User: The target is a glycosyltransferase family 2 protein from Megasphaera: MNSIELSVITPAYNAGKTIGCCLDSLLQSVQQAPVESICVDDGSKDDTWDILQSYSKKYDCLRVFHKENGGVGSARSLGLSQANGNYVA

The starting antibody Fv, numbered sequentially along each chain, is: VH: QVQLQQPGAELVRPGASVKLSCKASGYTFTNSFMNWFKQRPDQGLEWIGRIYIAIDYIHYNQKFKDKAILTVDRSSSTAYMQLSSLTSEDSAVYYCTRINPWSETAYAFDYWGQGTSVTVSS VL: DVVMTQTPLSLPVSLGDQASISCRSSQTLLDDDGNNELHWYLQKPGQSPKLLIYKASNRFSGVPDRFSGSGSGTDFTLKISRVEAEDLGVYFCSQDLGKEATFGGGTKLEIK

Here is the predicted structure of the unmutated complex.
Amino acid sequence: MNSIELSVITPAYNAGKTIGCCLDSLLQSVQQAPVESICVDDGSKDDTWDILQSYSKKYDCLRVFHKENGGVGSARSLGLSQANGNYVA
Amino acid sequence: QVQLQQPGAELVRPGASVKLSCKASGYTFTNSFMNWFKQRPDQGLEWIGRIYIAIDYIHYNQKFKDKAILTVDRSSSTAYMQLSSLTSEDSAVYYCTRINPWSETAYAFDYWGQGTSVTVSS
Amino acid sequence: DVVMTQTPLSLPVSLGDQASISCRSSQTLLDDDGNNELHWYLQKPGQSPKLLIYKASNRFSGVPDRFSGSGSGTDFTLKISRVEAEDLGVYFCSQDLGKEATFGGGTKLEIK
């Protein structure tokens, strides 16, 4: 199994109106590369988590996680702990 | 010019189903939400649900979860809402309207169809 | 659910009058980006709603400058500086914070 070179970590909080636009662009650009995308929902109160789950079912390169709200740093830390890439961004 | 085209009227019998259409033109259909509303005479607007077309993500108002089914046909840029088990309470004008998250209006409903008047009569 | 309450329910005016319509929400509509997700629509008789004001104070394309919106958080106002015959109809406020949309009950602007 060739390894993932890059893990891209994206924290999200109450981003339901914009996360689709963001992921549509990102996932097109990384689908053909040794890149995983990791999105961490930081306890959103809107549809953010539900939309992320719908995306992860469609895109194998996207992994999604959910936690109680704790701020961007805590969301990045969870994403980092889940990353499989040689490098992280 | 953004347009949302809906049929003007549907006459249906109680207990039947109806599938309402909303044909979009003048914008990128897949990068948007399509929303549906119900309006009975002299009443406000009730939100039925929305579909984010790129991934078929649907959020229903709980009141309508067992009444409405939202679907899309991307090849014809057409959104559909099927209403089931129709009663006189379902007689209303039904609107489609969009949210374009790429525009400055974001989560406002900037363009509306002209509405389909559904009449449920025996 | 976010409840939207409009006052008054009916607003009779003479042409040329100022008009003011209030909208109150049960929760703050200020989102994390600093925008108030409160929008105003006009539904003329026999027509679909038309967007007038988005994000509390921004006029949509083609809306005359006699329409202005103001307010923040839970209390919002739509003002018409000089009412014209084409302004008659039902005005709605709405909210959508990315979960469910709700509309106010409407305010009918009509001639005395």

All structures and binding effects here are computed predictions that would need testing by experiment.

What happens with heavy Y to Q at position 52 plus light K to Q at position 99?

Advisor: Heavy Y52 rests on target G20 and hydrogen-bonds to D24, while light K99 grazes target K45, D46 and D47. The mutant scores far below the starting baseline, with no reliable pose. Losing the ring may matter, but the two effects cannot be separated.

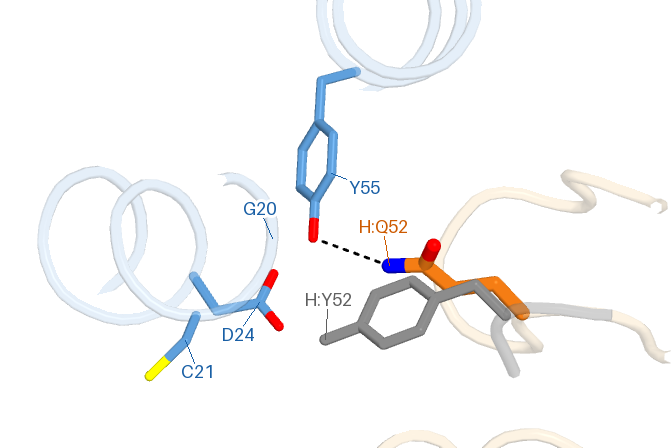
Heavy Y to Q at position 52 near target G20 and D24, with the old side chain gray, the new orange and target residues blue. Only one of the repeated predictions is pictured each time, with dashes for its possible hydrogen bonds; some don't hold up in repeat predictions, and the text doesn't count them.

User: And heavy I to L at position 55?

Advisor: Heavy I55 lies against S54 and Y55 on a target helix. Leucine scores far below the baseline. No dependable pose emerges, though the result suggests that side-chain branching matters here.

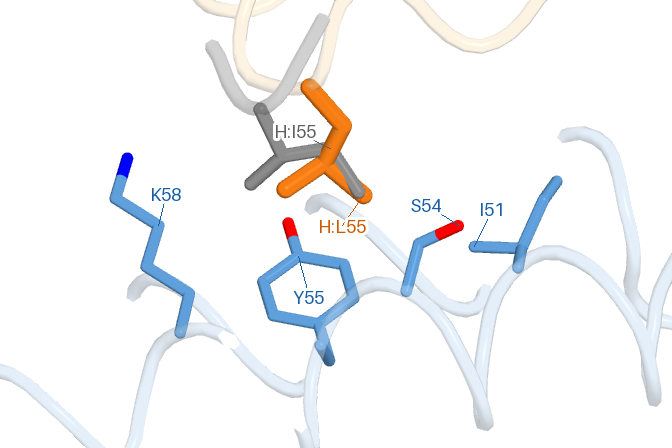
Heavy I to L at position 55, beside target S54 and Y55.

User: What about heavy I to V at position 55?

Advisor: Starting from the same contacts, this scores about level with the baseline, which stays. Valine keeps both, and heavy Y52 gains contact with target Y55. Like isoleucine, valine branches at the beta carbon, which may preserve the fit.

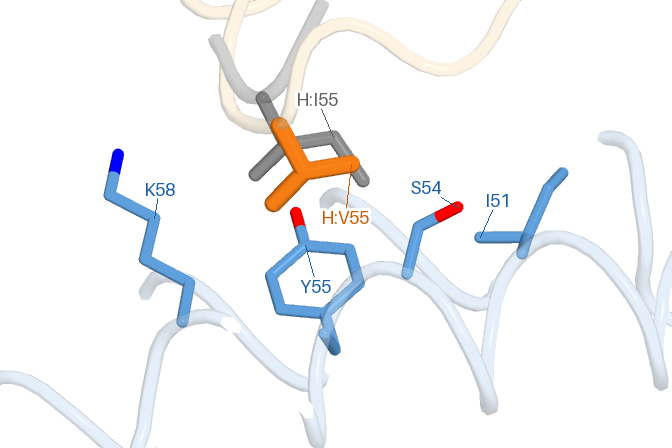
Heavy I to V at position 55, beside target S54 and Y55.

User: Heavy A to E at position 54?

Advisor: Heavy A54 makes a backbone hydrogen bond to target K58. The mutant roughly ties the baseline and is not kept. Glutamate retains the bond and leans on target D24, where charge repulsion may cancel the added contact.

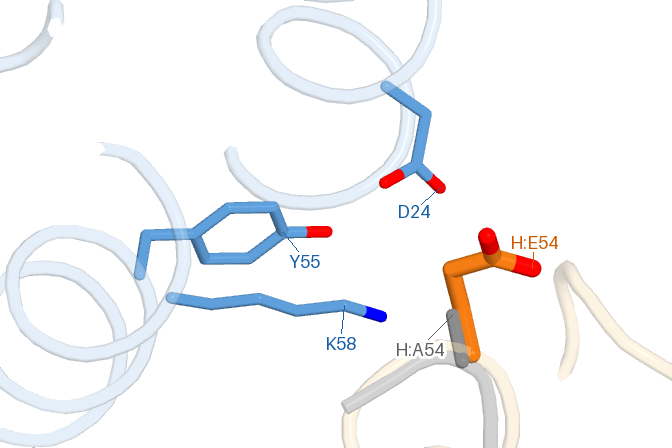
Heavy A to E at position 54, with target D24 and K58.

User: How does heavy P to A at position 101 fare?

Advisor: Heavy P101 sits against target C21. Alanine scores above the baseline and is carried forward. It only skims the target, but heavy N31 now meets target C21, heavy Y52 meets target Y55, and heavy S103 forms a backbone hydrogen bond with target K17. Removing proline may let the loop settle.

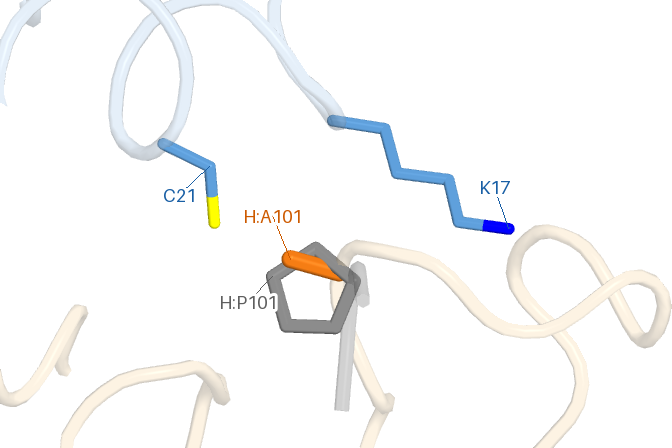
Heavy P to A at position 101, near target K17 and C21.

User: Heavy Y to D at position 57, with light G to A at position 98?

Advisor: Heavy Y57 covers target D47, D50 and I51 and hydrogen-bonds to D47, whose backbone also bonds to that of light G98. The pair scores below the baseline. That backbone bond disappears, and heavy D57, despite bonding to target S54, puts a probably unfavorable negative charge beside target D47.

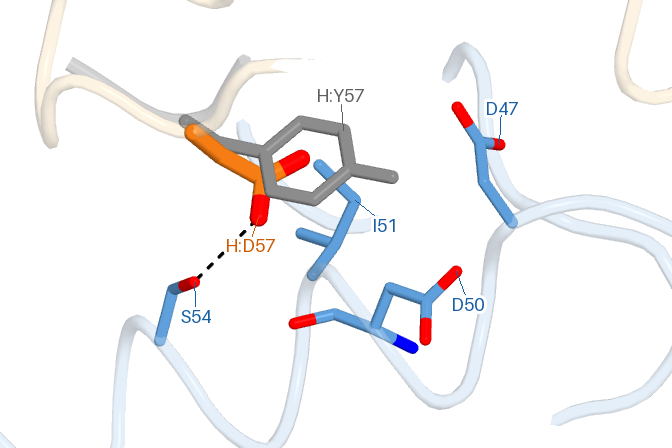
Heavy Y to D at position 57, with target D47, I51 and S54.

User: Light L to N at position 97?

Advisor: Light L97 only brushes target D46. The substitution scores far below the baseline and leaves the pose uncertain. So faint a contact does not explain the drop.

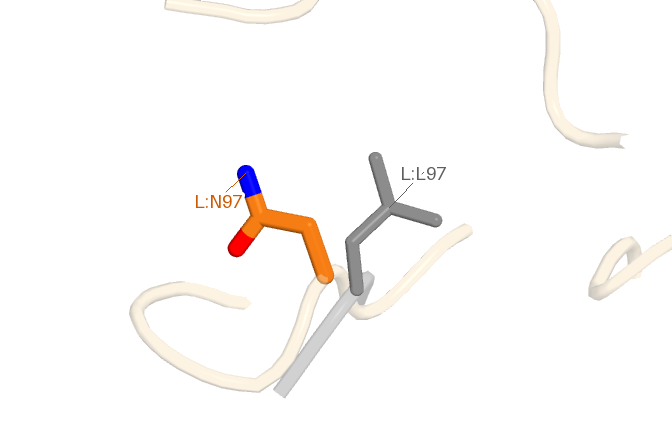
Light L to N at position 97, with no target residue near enough to draw.

User: And light D to E at position 32?

Advisor: Light D32 touches target Y13 and hydrogen-bonds to N14. Glutamate scores about the same, so aspartate stays. Both contacts survive, suggesting room for the extra length.

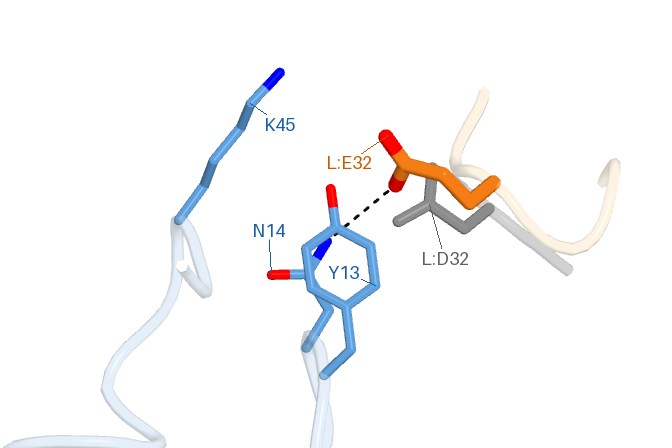
Light D to E at position 32, beside target Y13 and N14.

User: What about heavy F to Y at position 33, heavy T to H at position 105 and light K to G at position 99?

Advisor: Heavy F33 contacts target I51, while heavy T105 grazes target K17 and light K99 the target's K45–D47 loop. Together they score below the baseline. Heavy Y33 trades target I51 for K17 and a bond to the G16 backbone, and the other two contribute little contact. Lost hydrophobic packing is one possible cause.

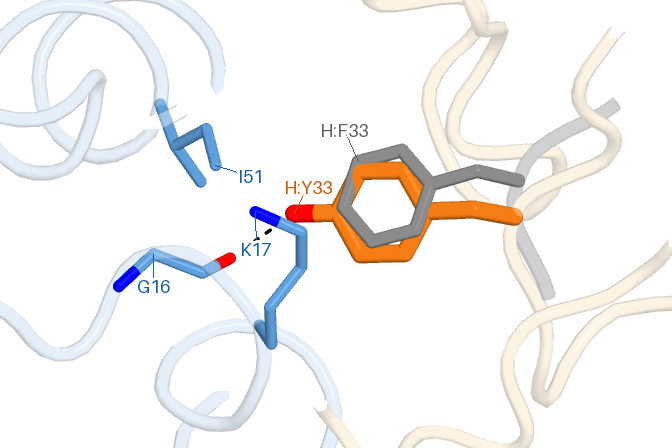
Heavy F to Y at position 33, with target G16, K17 and I51.

User: Suppose heavy F to Y at position 33 comes with heavy Y to H at position 52 and light G to H at position 98?

Advisor: In the baseline, heavy F33 meets target I51, heavy Y52 contacts target G20, Y55 and the C21 backbone, and light G98 bonds to the target's D47 backbone. This mutant scores far below it. Heavy Y33 again moves to target G16 and K17, heavy H52 meets target I51, and light H98 finds no stable partner. Heavy Y57 also loses its bond to target D47, so the damage may be shared.

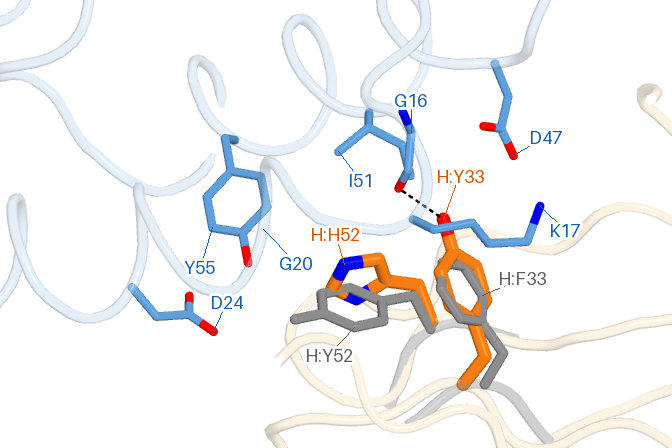
Heavy Y to H at position 52 and F to Y at position 33, near target G16, K17, G20 and I51.

User: How about three heavy substitutions: I to S at position 55, Y to T at position 57 and Y to L at position 107?

Advisor: Heavy I55 and Y57 line the target from D47 to K58, and heavy Y107 lies along target K17, bonding to its backbone. The result scores far below the baseline, without a trustworthy pose. The smaller side chains probably surrender too much contact.

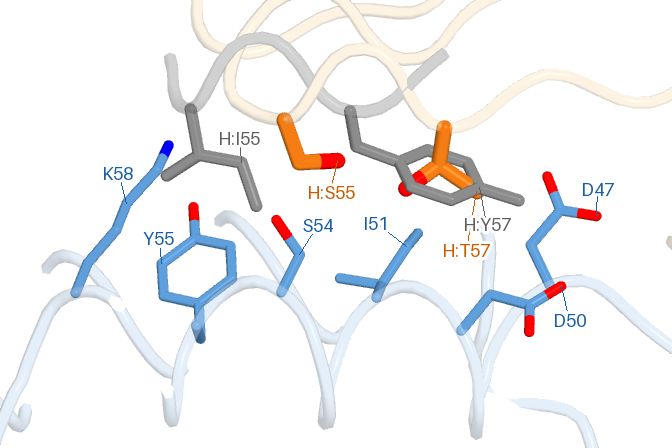
Heavy Y to T at position 57 and I to S at position 55, near target D47, I51 and Y55.

User: Heavy A to E at position 54, now with light K to Y at position 99?

Advisor: Heavy A54 is in marginal contact with target D24, Y55 and K58, as light K99 is with the target's K45–D47 loop. This scores above the baseline and replaces it. Light Y99 lies on target D46 and D47 and hydrogen-bonds to D50, heavy E54 meets target D24, and heavy R50 gains a salt bridge to target D47, although some backbone bonds are lost. Since glutamate alone was neutral earlier, tyrosine seems the likelier contributor.

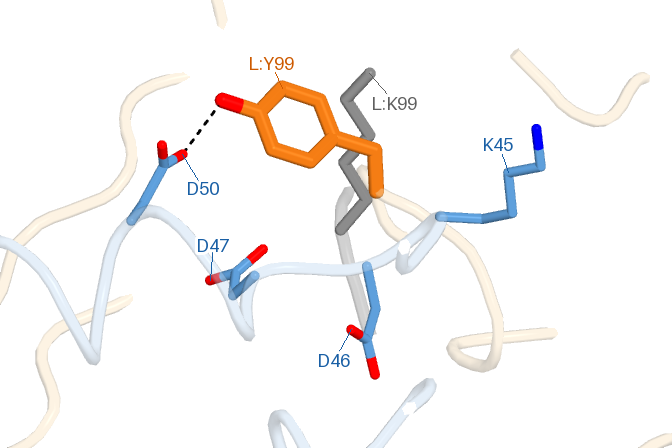
Light K to Y at position 99, with target D46, D47 and D50.

User: Heavy N to I at position 31 and heavy R to N at position 50?

Advisor: Heavy N31 hardly reaches target C21, while heavy R50 pairs with target D47, close to K17. The mutant scores far below the baseline and cannot be placed with confidence. Removing the salt bridge may be part of the reason.

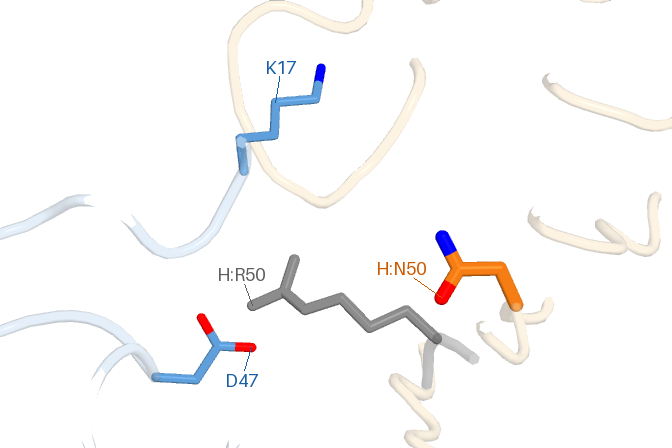
Heavy R to N at position 50, near target K17 and D47.

User: What of heavy I to V at position 55, heavy A to G at position 101 and light D to N at position 96?

Advisor: Heavy I55 touches target Y55 and K58, heavy A101 touches target T18, and light D96 holds target K17 by a salt bridge and a backbone bond. Scoring above the baseline, all three are carried forward. Heavy V55 meets target S54 and Y55, heavy G101 makes little contact, and light N96 keeps only the backbone bond. Heavy N31 and E54 gain bonds to target D24 and K58 respectively, so a better fit against the helices may outweigh the losses.

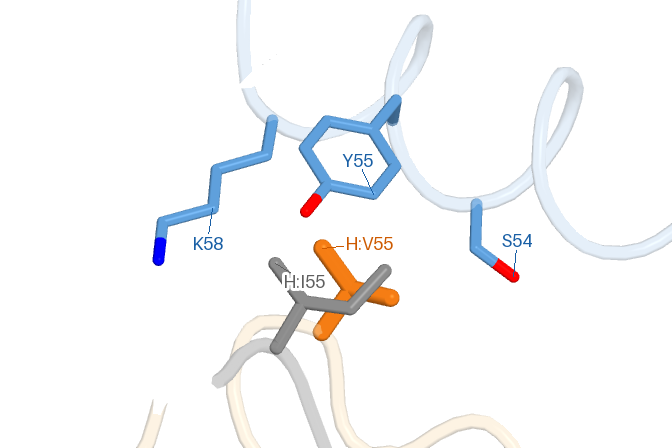
Heavy I to V at position 55, with target S54, Y55 and K58.

User: Heavy R to K at position 50, plus light G to W at position 98?

Advisor: Heavy R50 forms its salt bridge with target D47, and light G98 now makes a backbone bond to target K17. The pair scores above the baseline and takes its place. Both interactions persist, light W98 reaches target K45, and heavy F33 gains target G16. The added packing probably helps, though neither substitution is tested alone.

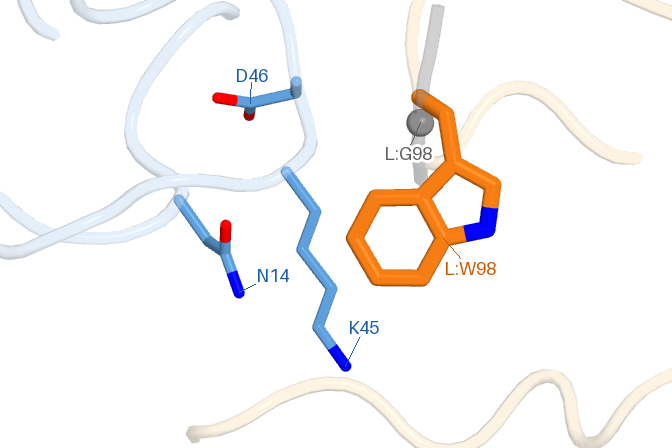
Light G to W at position 98, near target N14, K45 and D46.

User: And heavy K to A at position 50 with heavy Y to N at position 57?

Advisor: Both old residues engage target D47, and the tyrosine also covers D50 and I51. This scores far below the baseline. Heavy N57 still bonds to target D47 and touches I51, but heavy A50 loses steady contact and the pose shifts. The salt bridge and ring likely helped anchor it.

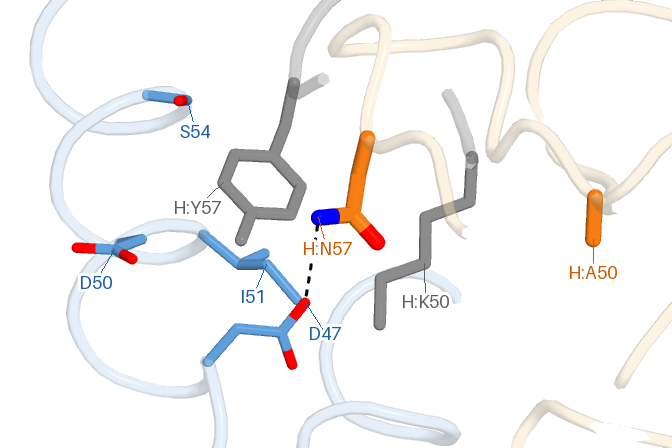
Heavy Y to N at position 57 and K to A at position 50, near target D47, D50 and I51.

User: Which design is best overall, and what does this target want?

Advisor: The design that gains heavy K50 and light W98 scores far above the start, with a confidently predicted interface: VH: QVQLQQPGAELVRPGASVKLSCKASGYTFTNSFMNWFKQRPDQGLEWIGKIYIEVDYIHYNQKFKDKAILTVDRSSSTAYMQLSSLTSEDSAVYYCTRINGWSETAYAFDYWGQGTSVTVSS VL: DVVMTQTPLSLPVSLGDQASISCRSSQTLLDDDGNNELHWYLQKPGQSPKLLIYKASNRFSGVPDRFSGSGSGTDFTLKISRVEAEDLGVYFCSQNLWYEATFGGGTKLEIK

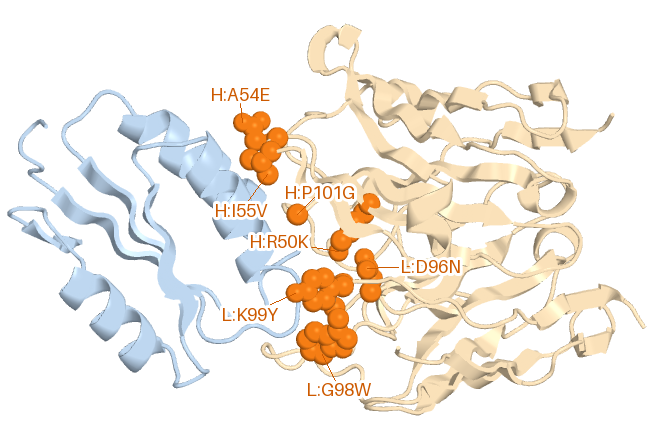
The final complex, with the target pale blue, the binder pale orange and side chains that differ from the start as orange spheres.

The predictions favor a positive charge at heavy 50 for target D47, with aromatics at heavy 57, light 98 and light 99 covering the target from K45 to I51. Against the helices, they favor heavy F33 and Y52, beta-branched valine or isoleucine at heavy 55, and a small residue at heavy 101 beside W102. Heavy I99 and Y107 cradle target K17, and either acidic residue suits light 32.

They disfavor leucine at heavy 55 and asparagine at light 97. Shrinking the tyrosines at heavy 52 and 57 or removing the charge at heavy 50 also looks costly, although that evidence comes only from combined substitutions.